# Reading a nanobody interface, swap by swap

The starting design is a 122-residue nanobody, modelled with its CDR3 loop lying along the strands of a DUF4926 domain-containing protein from Rothia.

Target sequence: MQYSLLEVVQLQQDFPNLSLFRGSTGTIVDTYMAPHEAYEVEFCDDRGVTIALLTLRPEQLRSISNL

Starting design: QVQLVESGGGLVQAGGSLRLSCAASGRTSDIVLVGWFRQAPGKERDIVAAIFISDGDTYYADSVKGRFTISRDNAKNTVYLQMNSLKPEDTAVYYCNANGVDRRTGRGFISWGQGTQVTVSS

A model of the two together, with the target as the first chain:
């Protein structure tokens, strides 16, 4: 698995109707291996209220850190 | 919590300049990425520029490259957008956006400012 449970990741893709954009930070809350690698990602506001839960593929995400 | 307050908007003639400020307060050490977005009436909110807090790496939309510069002052927890050679097409509400990791919960978070109006007259 490219990303781990509870890892914080950034979007690589825009979802303007959800006000989520490339660089938006979300948290891996579930992982799937079959039929393909996928992740349930939770996006929250600064009070911790869930804005969205999206099922995303690894290529729609990137690590927060660097190199 | 993180609070974001934009300032520096206003009315300016085409060809003119403005500098927007986004002052962050609260748990500012949790912020990893700050961006400027804009929204004209009847249009979707679009990215303008962004800066990564850790290394200062920057991103610009093609429509503003060479005219706008994003920068930050670490001592003031403030991110700036210097807007030069303004065009009527730059007229919009400009929003500051912060993305971070809440160190207490380990969860990612997103915060938006309330916006500042920029109007460019011809």
């Amino acid at each position: 698995m490219q990303y781990s449970l509870l890892e914080v990741v950034q979007l690589q893709q825009d979802f303007p109707n959800l006000s989520l954009f490339r660089g938006s930070t979300g948290t891996i809350v579930d992982t799937y291996m079959a039929p393909h690698e996928a992740y349930e990602v939770e996006f929250c506001d600064d009070r911790g209220v869930t804005i969205a839960l999206l099922t995303l593929r690894p290529e729609q995400l990137r690590s927060i850190s660097n190199l | 919590q993180v609070q974001l307050v934009e300032s520096g908007g206003g009315l300016v003639q085409a060809g003119g300049s403005l500098r927007l400020s986004c002052a962050a307060s609260g748990r500012t050490s949790d912020i990893v990425l700050v961006g400027w977005f804009r929204q004209a009436p009847g249009k979707e909110r679009d990215i303008v520029a962004a800066i990564f807090i850790s290394d200062g790496d920057t991103y610009y939309a093609d429509s503003v490259k060479g005219r706008f510069t994003i920068s930050r002052d670490n001592a003031k927890n403030t991110v700036y957008l210097q807007m030069n050679s303004l065009k009527p097409e730059d007229t919009a509400v400009y929003y500051c956006n912060a993305n971070g990791v809440d160190r207490r919960t380990g969860r990612g978070f997103i915060s938006w400012g309330q916006g500042t109006q920029v109007t460019v007259s011809s």

CDR3 makes backbone hydrogen bonds to target Thr25, Thr27, Cys44 and Asp46, and its Arg107 forms a salt bridge with target Glu42. The nanobody's framework also takes part, gathering Phe37, Arg45 and Trp112 around target Phe21.

All structures and binding outcomes here are computational estimates, and none has been measured. Every swap is in the binder, and each trial is compared with the best design so far. Numbering runs sequentially along each chain rather than following an antibody scheme.

## Trial 1: Arg107 to Thr, Gly108 to Ile

In CDR3, Arg107 pairs with target Glu42 and hydrogen-bonds to the backbone of target Gly48, while the backbone of Gly108 bonds to target Thr27. Predicted binding is greatly reduced, and the variant cannot be placed reliably on the target. Losing the charge, crowding the glycine site, or both could be responsible.

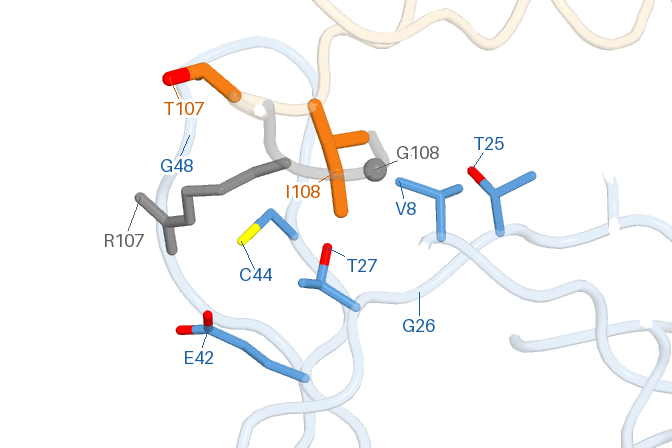
Arg107 to Thr and Gly108 to Ile, with old side chains in gray, new ones in orange, and target residues including Thr27 and Glu42 in blue. Here and below, any dashes link polar atoms that lie close in one sampled model; some don't hold up in repeat predictions, and the text doesn't count them.

## Trial 2: Ile110 to Val, Ser111 to Pro

Further along CDR3, Ile110 nestles against target Ser24, Phe43 and Ile51 and bonds backbone to backbone with Cys44 and Asp46. Ser111 rests on target Asp46. Predicted binding falls sharply, with no dependable bound arrangement. Valine offers less packing surface, and proline may distort this hydrogen-bonded stretch.

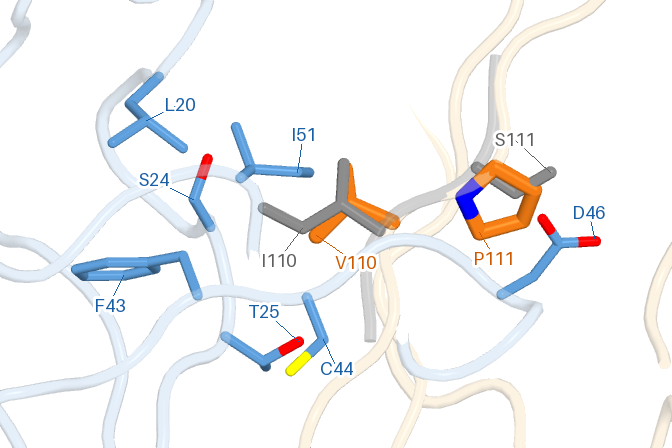
Ile110 to Val and Ser111 to Pro, laid onto the earlier design's pose near target Phe43, Cys44 and Asp46.

## Trial 3: Asn99 to Lys, Ile110 to Leu

Asn99 in CDR3 lies against target Thr25, and Ile110 against target Ser24, Phe43 and Ile51. The pair strongly reduces predicted binding and leaves the binder's placement uncertain. Lysine may be too long for its site, or leucine's different branching may fit poorly.

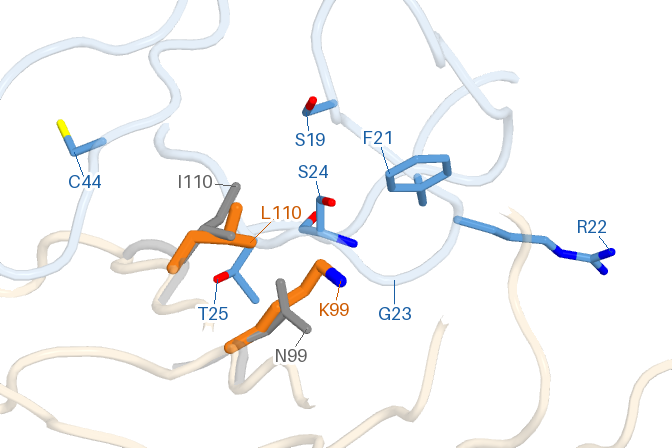
Asn99 to Lys and Ile110 to Leu, superimposed on the earlier design's pose near target Ser24, Thr25 and Cys44.

## Trial 4: Asp57 to Ser, Ser111 to Val

Asp57 in CDR2 has no consistent partner, while Ser111 touches target Asp46. Predicted binding is improved, and both swaps are carried forward.

Val111 still rests on target Asp46. Binder Arg27 gains a hydrogen bond to that residue's backbone, while binder Ile110 loses its own. Valine's preference for an extended backbone may suit this stretch, although removing the charge at 57 could also contribute.

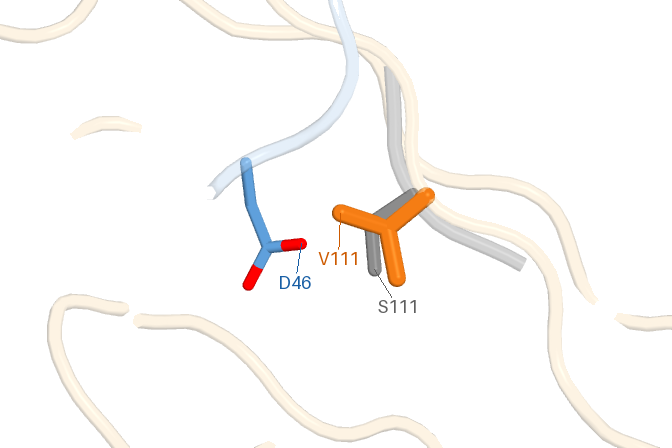
Ser111 to Val beside target Asp46.

## Trial 5: Phe109 to Glu, Val111 to Gly

Both CDR3 residues lean on target Asp46, and Phe109 also makes a backbone hydrogen bond to target Thr25. Predicted binding drops steeply, and no trustworthy complex emerges. Glutamate may be repelled by target Asp45 and Asp46, while glycine could loosen the loop.

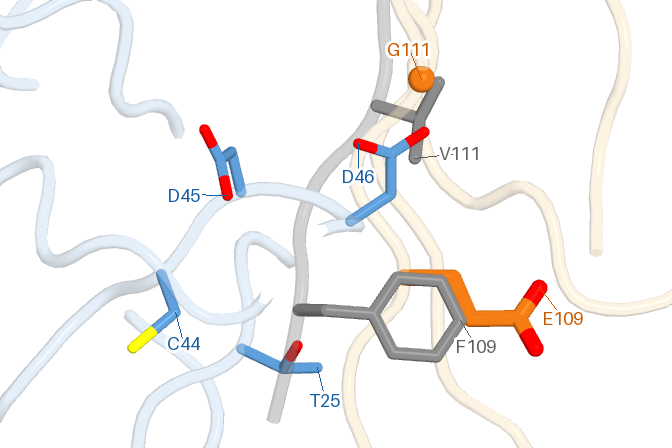
Phe109 to Glu and Val111 to Gly near target Thr25, Asp45 and Asp46.

## Trial 6: Asp55 to Gly, Ile110 to Ser

Asp55 in CDR2 makes no lasting contact. Ile110 meets target Phe43 and Ile51 and shares a backbone bond with target Cys44. The result is a large reduction in predicted binding.

Ser110 keeps the backbone bond but loses the packing, and binder Arg27 lets go of target Asp46. The missing hydrophobic contact is the likelier cause, though the two swaps are not tested separately.

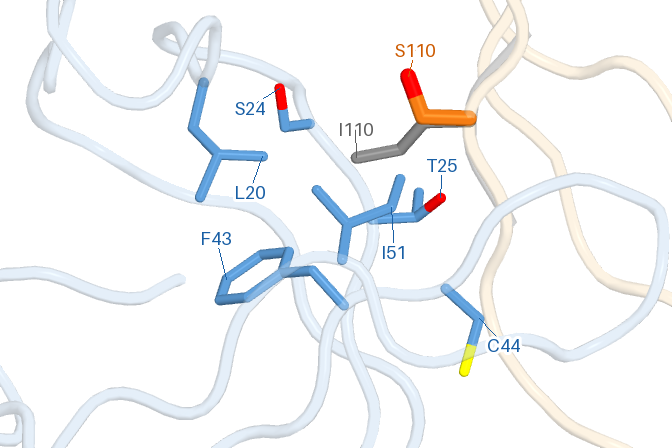
Ile110 to Ser among target Phe43, Cys44 and Ile51.

## Trial 7: Gly106 to Arg

Gly106 in CDR3 only grazes target Leu6 and Val8. This single swap reduces predicted binding. Arginine makes the same faint contacts, while binder Ile110 loses touch with target Ile51. Glycine may therefore allow a loop shape that seats other residues well.

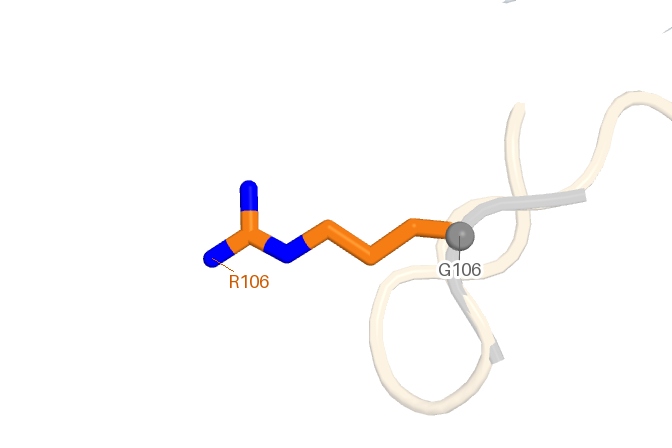
Gly106 to Arg, with no target residue close enough to be drawn.

## Trial 8: Gly108 to Asn, Ile110 to Leu

Gly108 bonds through its backbone to target Thr27, and Ile110 contacts target Phe43, Cys44 and Ile51. Predicted binding is much reduced, with no reliable docking arrangement. Both positions may be sensitive to shape: asparagine adds a side chain where there was none, and leucine moves a branch point.

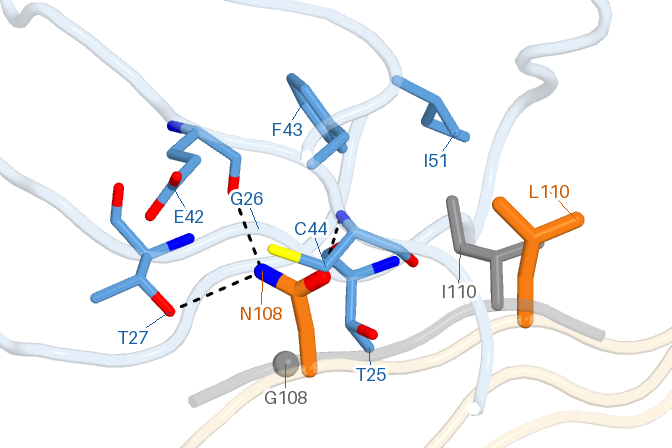
Gly108 to Asn and Ile110 to Leu near target Thr27, Phe43 and Ile51.

## Trial 9: Ser54 to Gly, Phe109 to Gly

Ser54 in CDR2 has no regular partner, whereas Phe109 engages target Thr25 and Asp46. Together the swaps greatly reduce predicted binding.

Gly109 retains the backbone bond to target Thr25, but target Asp46 loses both the ring's packing and its bond from binder Arg27. This suggests that the backbone bond alone is not enough at 109.

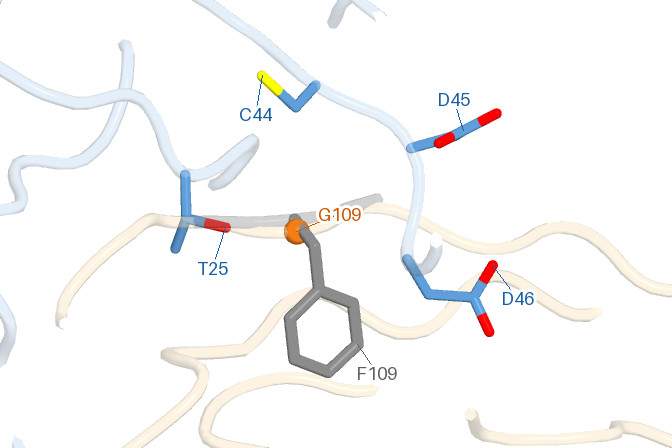
Phe109 to Gly near target Thr25 and Asp46.

## Trial 10: Phe52 to Val, Phe109 to Trp

Phe52 in CDR2 brushes target Gln10 and Arg62, and the Phe109 ring lies on target Asp46. Predicted binding is essentially unchanged, so neither swap is kept.

Trp109 preserves the packing and the backbone bond to target Thr25. Val52 just reaches target Leu67, and binder Arg27 loses its bond to target Asp46. Position 109 appears to have room for a larger ring.

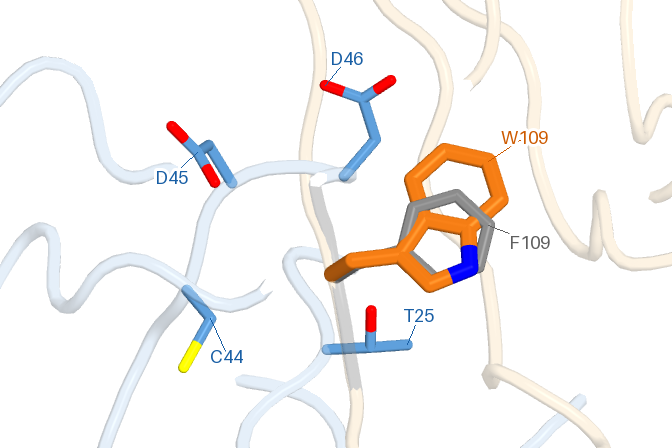
Phe109 to Trp near target Thr25 and Asp46.

## Trial 11: Val32 to Ile, Phe109 to Tyr

Val32 in CDR1 skims target Thr25, while Phe109 bonds to that threonine and covers target Asp46. Predicted binding stays about level, and the best design so far stands.

Tyr109 keeps both contacts, again suggesting that aromatic rings can stand in for one another here. Ile32 settles against target Thr25 and Ile64, but the added contact brings no evident net gain.

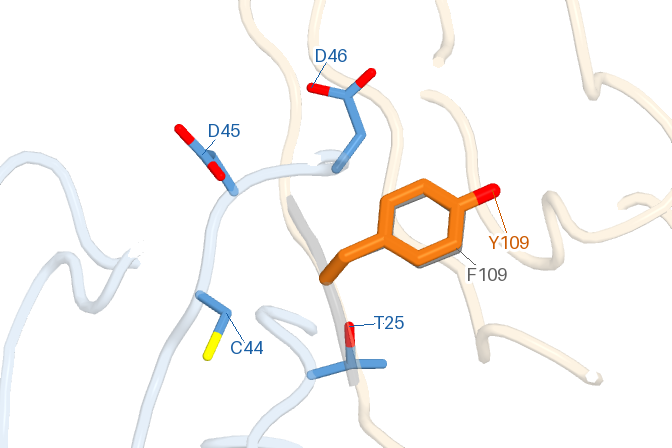
Phe109 to Tyr near target Thr25 and Asp46.

## Trial 12: Val101 to Tyr, Val111 to Ser

Val101 in CDR3 makes a hydrophobic contact with target Val8, and Val111 sits on target Asp46. Predicted binding is sharply reduced.

Both new residues keep those partners. Binder Ile110 regains its backbone bond to target Asp46 and binder Arg27 loses its own, reversing the exchange in trial 4. Serine's return may undo that gain, and tyrosine may be too bulky at 101.

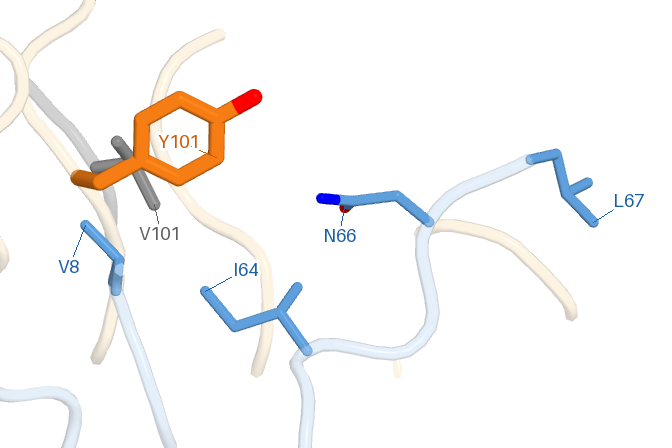
Val101 to Tyr near target Val8, Ile64 and Leu67.

## Trial 13: Gly108 to Tyr, Val111 to Lys

Gly108 holds its backbone against target Thr27, and Val111 touches target Asp46. Predicted binding suffers a large reduction, and the binder finds no convincing placement. Lysine might seem a natural partner for aspartate, but any benefit could be masked by a large ring crowding position 108.

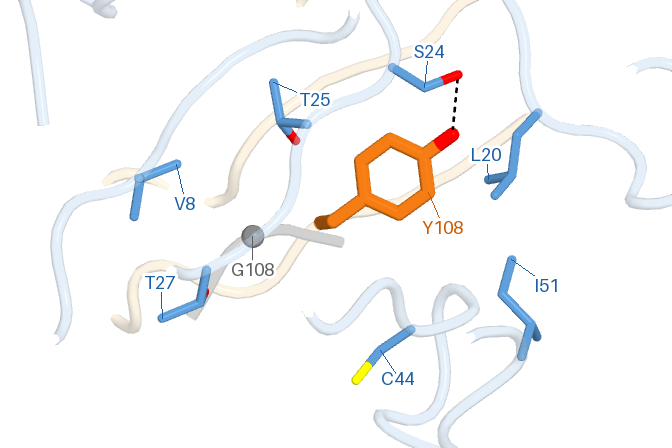
Gly108 to Tyr near target Thr25, Thr27 and Cys44.

## Trial 14: Arg107 to Leu, Ile110 to Val

Arg107 supplies the salt bridge to target Glu42, and Ile110 fits against target Phe43 and Ile51. These swaps cut predicted binding substantially.

Leu107 now touches target Thr27. Val110 keeps the backbone bond to target Cys44 but shifts its packing to target Ser24, and binder Trp112 gains a hydrogen bond to the backbone of target Ser19. The new contacts apparently cannot replace the lost charge pair and hydrophobic fit.

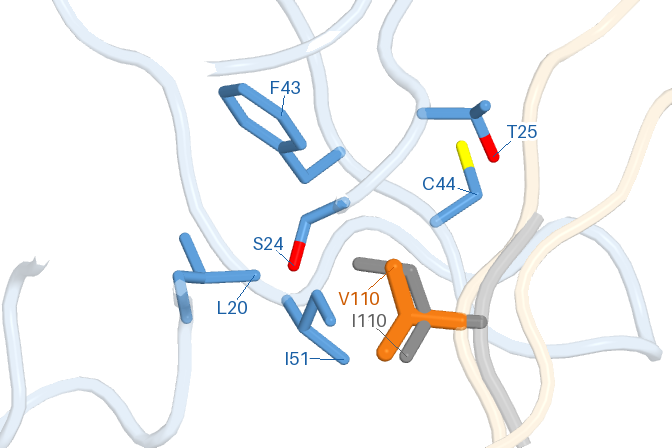
Ile110 to Val among target Ser24, Phe43, Cys44 and Ile51.

## Trial 15: Leu33 to Ala, Arg107 to Lys

Leu33 in CDR1 covers target Gly23, and Arg107 pairs with target Glu42. Predicted binding is greatly reduced.

Lys107 maintains the salt bridge, Ala33 only brushes target Gln10, and binder Tyr59 picks up target Arg22. Uncovering the target's glycine is a plausible cause, though lysine may also be an imperfect substitute for arginine's broad, flat tip.

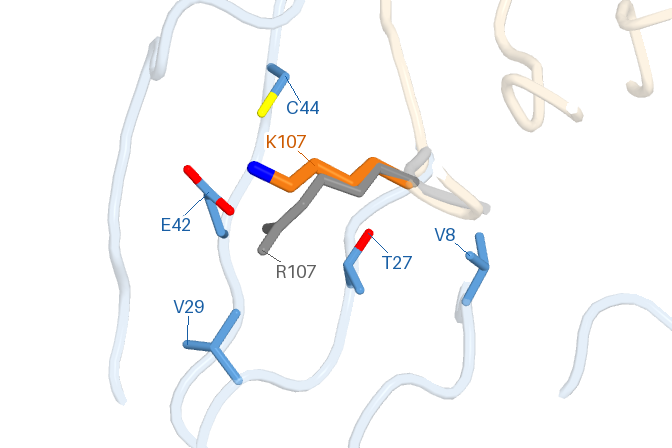
Arg107 to Lys near target Thr27 and Glu42.

## Trial 16: Phe52 to Tyr

In CDR2, Phe52 makes only glancing contact with target Gln10 and Arg62. Predicted binding improves, and this becomes the best design so far.

Tyr52 both lies against target Gln10 and hydrogen-bonds to it. Because the swap comes alone, the gain traces to one added hydroxyl group, which probably gives a loosely engaged ring a specific polar anchor.

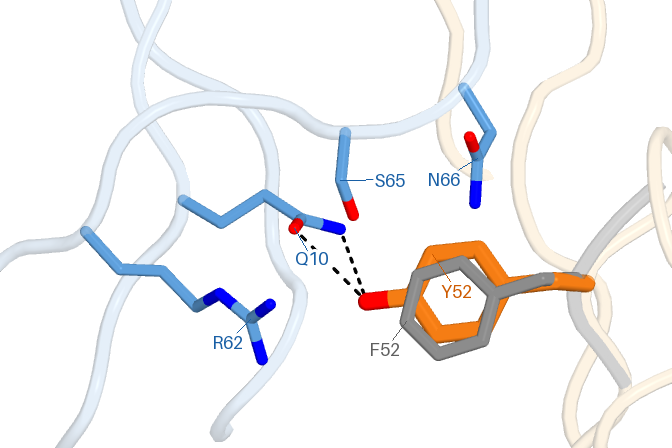
Phe52 to Tyr near target Gln10 and Arg62.

## Trial 17: Val32 to Leu, Asp102 to Ser

In the best design so far, Val32 rests on target Leu67, while Asp102 in CDR3 has no stable contact. Predicted binding is improved, and both swaps are kept.

Leu32 merely grazes target Ile64, and Ser102 finds no partner. Elsewhere, binder Asn99 gains contact with target Ser24 and a hydrogen bond to the backbone of target Thr25, and binder Arg107 settles onto target Thr27. Either swap may help indirectly by reseating CDR3.

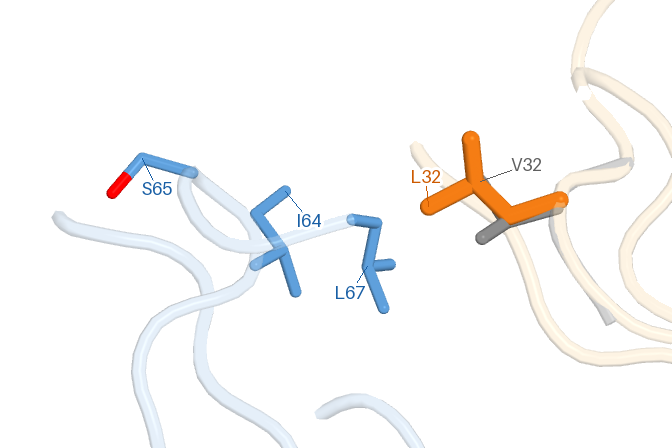
Val32 to Leu near target Ile64, Ser65 and Leu67.

## Trial 18: Leu32 to Tyr, Gly108 to Leu

Leu32 lightly touches target Ile64, and Gly108 makes its backbone bond to target Thr27. Predicted binding falls steeply, leaving no credible bound position. Every replacement of Gly108 so far has ended this way, which suggests little room for a side chain, although each came with a second swap.

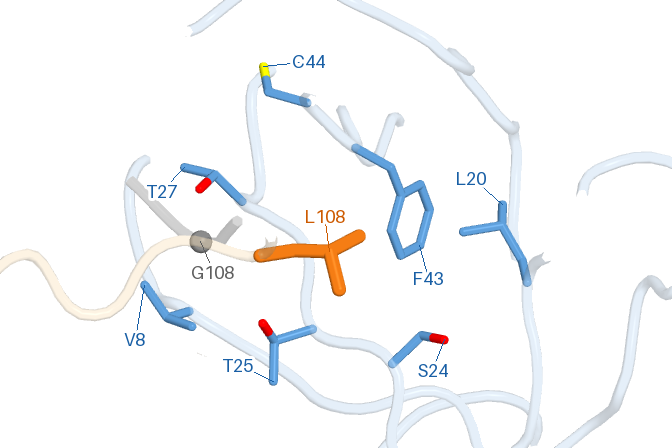
Gly108 to Leu near target Thr25, Thr27 and Cys44.

## Trial 19: Leu33 to Thr, Val111 to Ser

Leu33 lies over target Gly23, and Val111 against target Asp46. Predicted binding is much reduced.

Thr33 hydrogen-bonds to target Gln10, while binder Tyr52 loses its own bond there and its contact with target Leu67. Binder Asn99 also loses its bond to target Thr25. Binder Leu32, Glu44 and Tyr59 gain contacts with target Ile64, Asn17 and Arg22, respectively. Threonine may compete with Tyr52 for its partner, and serine at 111 may add to the cost.

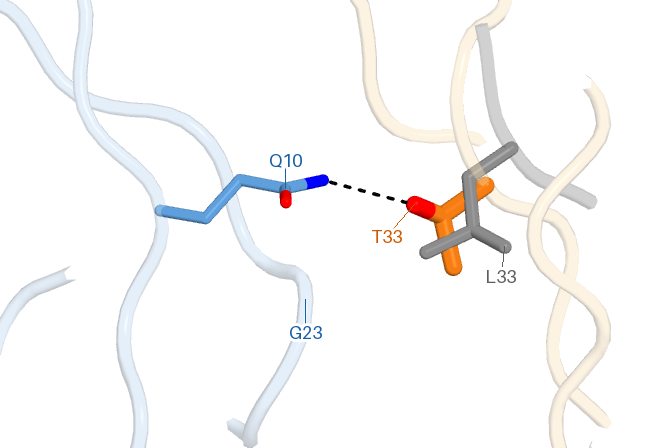
Leu33 to Thr near target Gln10 and Gly23.

## What this target wants from a binder

The overall best design comes from trial 17 and carries Val32 to Leu, Phe52 to Tyr, Asp57 to Ser, Asp102 to Ser and Ser111 to Val. Its predicted binding is greatly improved over the start, and its interface is modelled with confidence.

Final design: QVQLVESGGGLVQAGGSLRLSCAASGRTSDILLVGWFRQAPGKERDIVAAIYISDGSTYYADSVKGRFTISRDNAKNTVYLQMNSLKPEDTAVYYCNANGVSRRTGRGFIVWGQGTQVTVSS

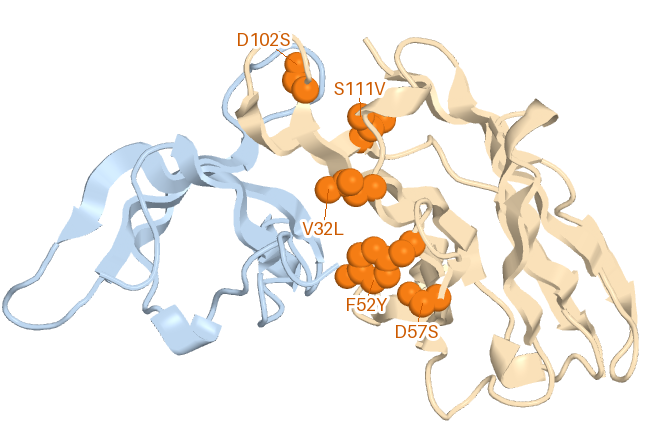
The whole final complex, with the target in pale blue, the binder in pale orange, and side chains that differ from the start as orange spheres.

The predictions favor a CDR3 that lays its backbone along target Thr25, Thr27 and Cys44, with Asn99 supporting it and Val101 on target Val8. They favor arginine at 107 for target Glu42, glycine at 106 and 108, an aromatic ring at 109 and valine at 111 against target Asp46, and isoleucine at 110 against target Phe43. Most of these preferences are inferred from paired swaps.

Outside CDR3, the clearest preference is tyrosine at 52, whose hydroxyl can reach target Gln10. Leucine at 33 also appears useful over target Gly23. The framework contacts around target Phe21 persist in the final model but are never varied.

The predictions argue against adding side chains at the two glycines, removing the ring at 109, shrinking Leu33, or assuming that close relatives can replace Arg107 or Ile110. They favor preserving the close fit of CDR3 and seeking gains around its edges.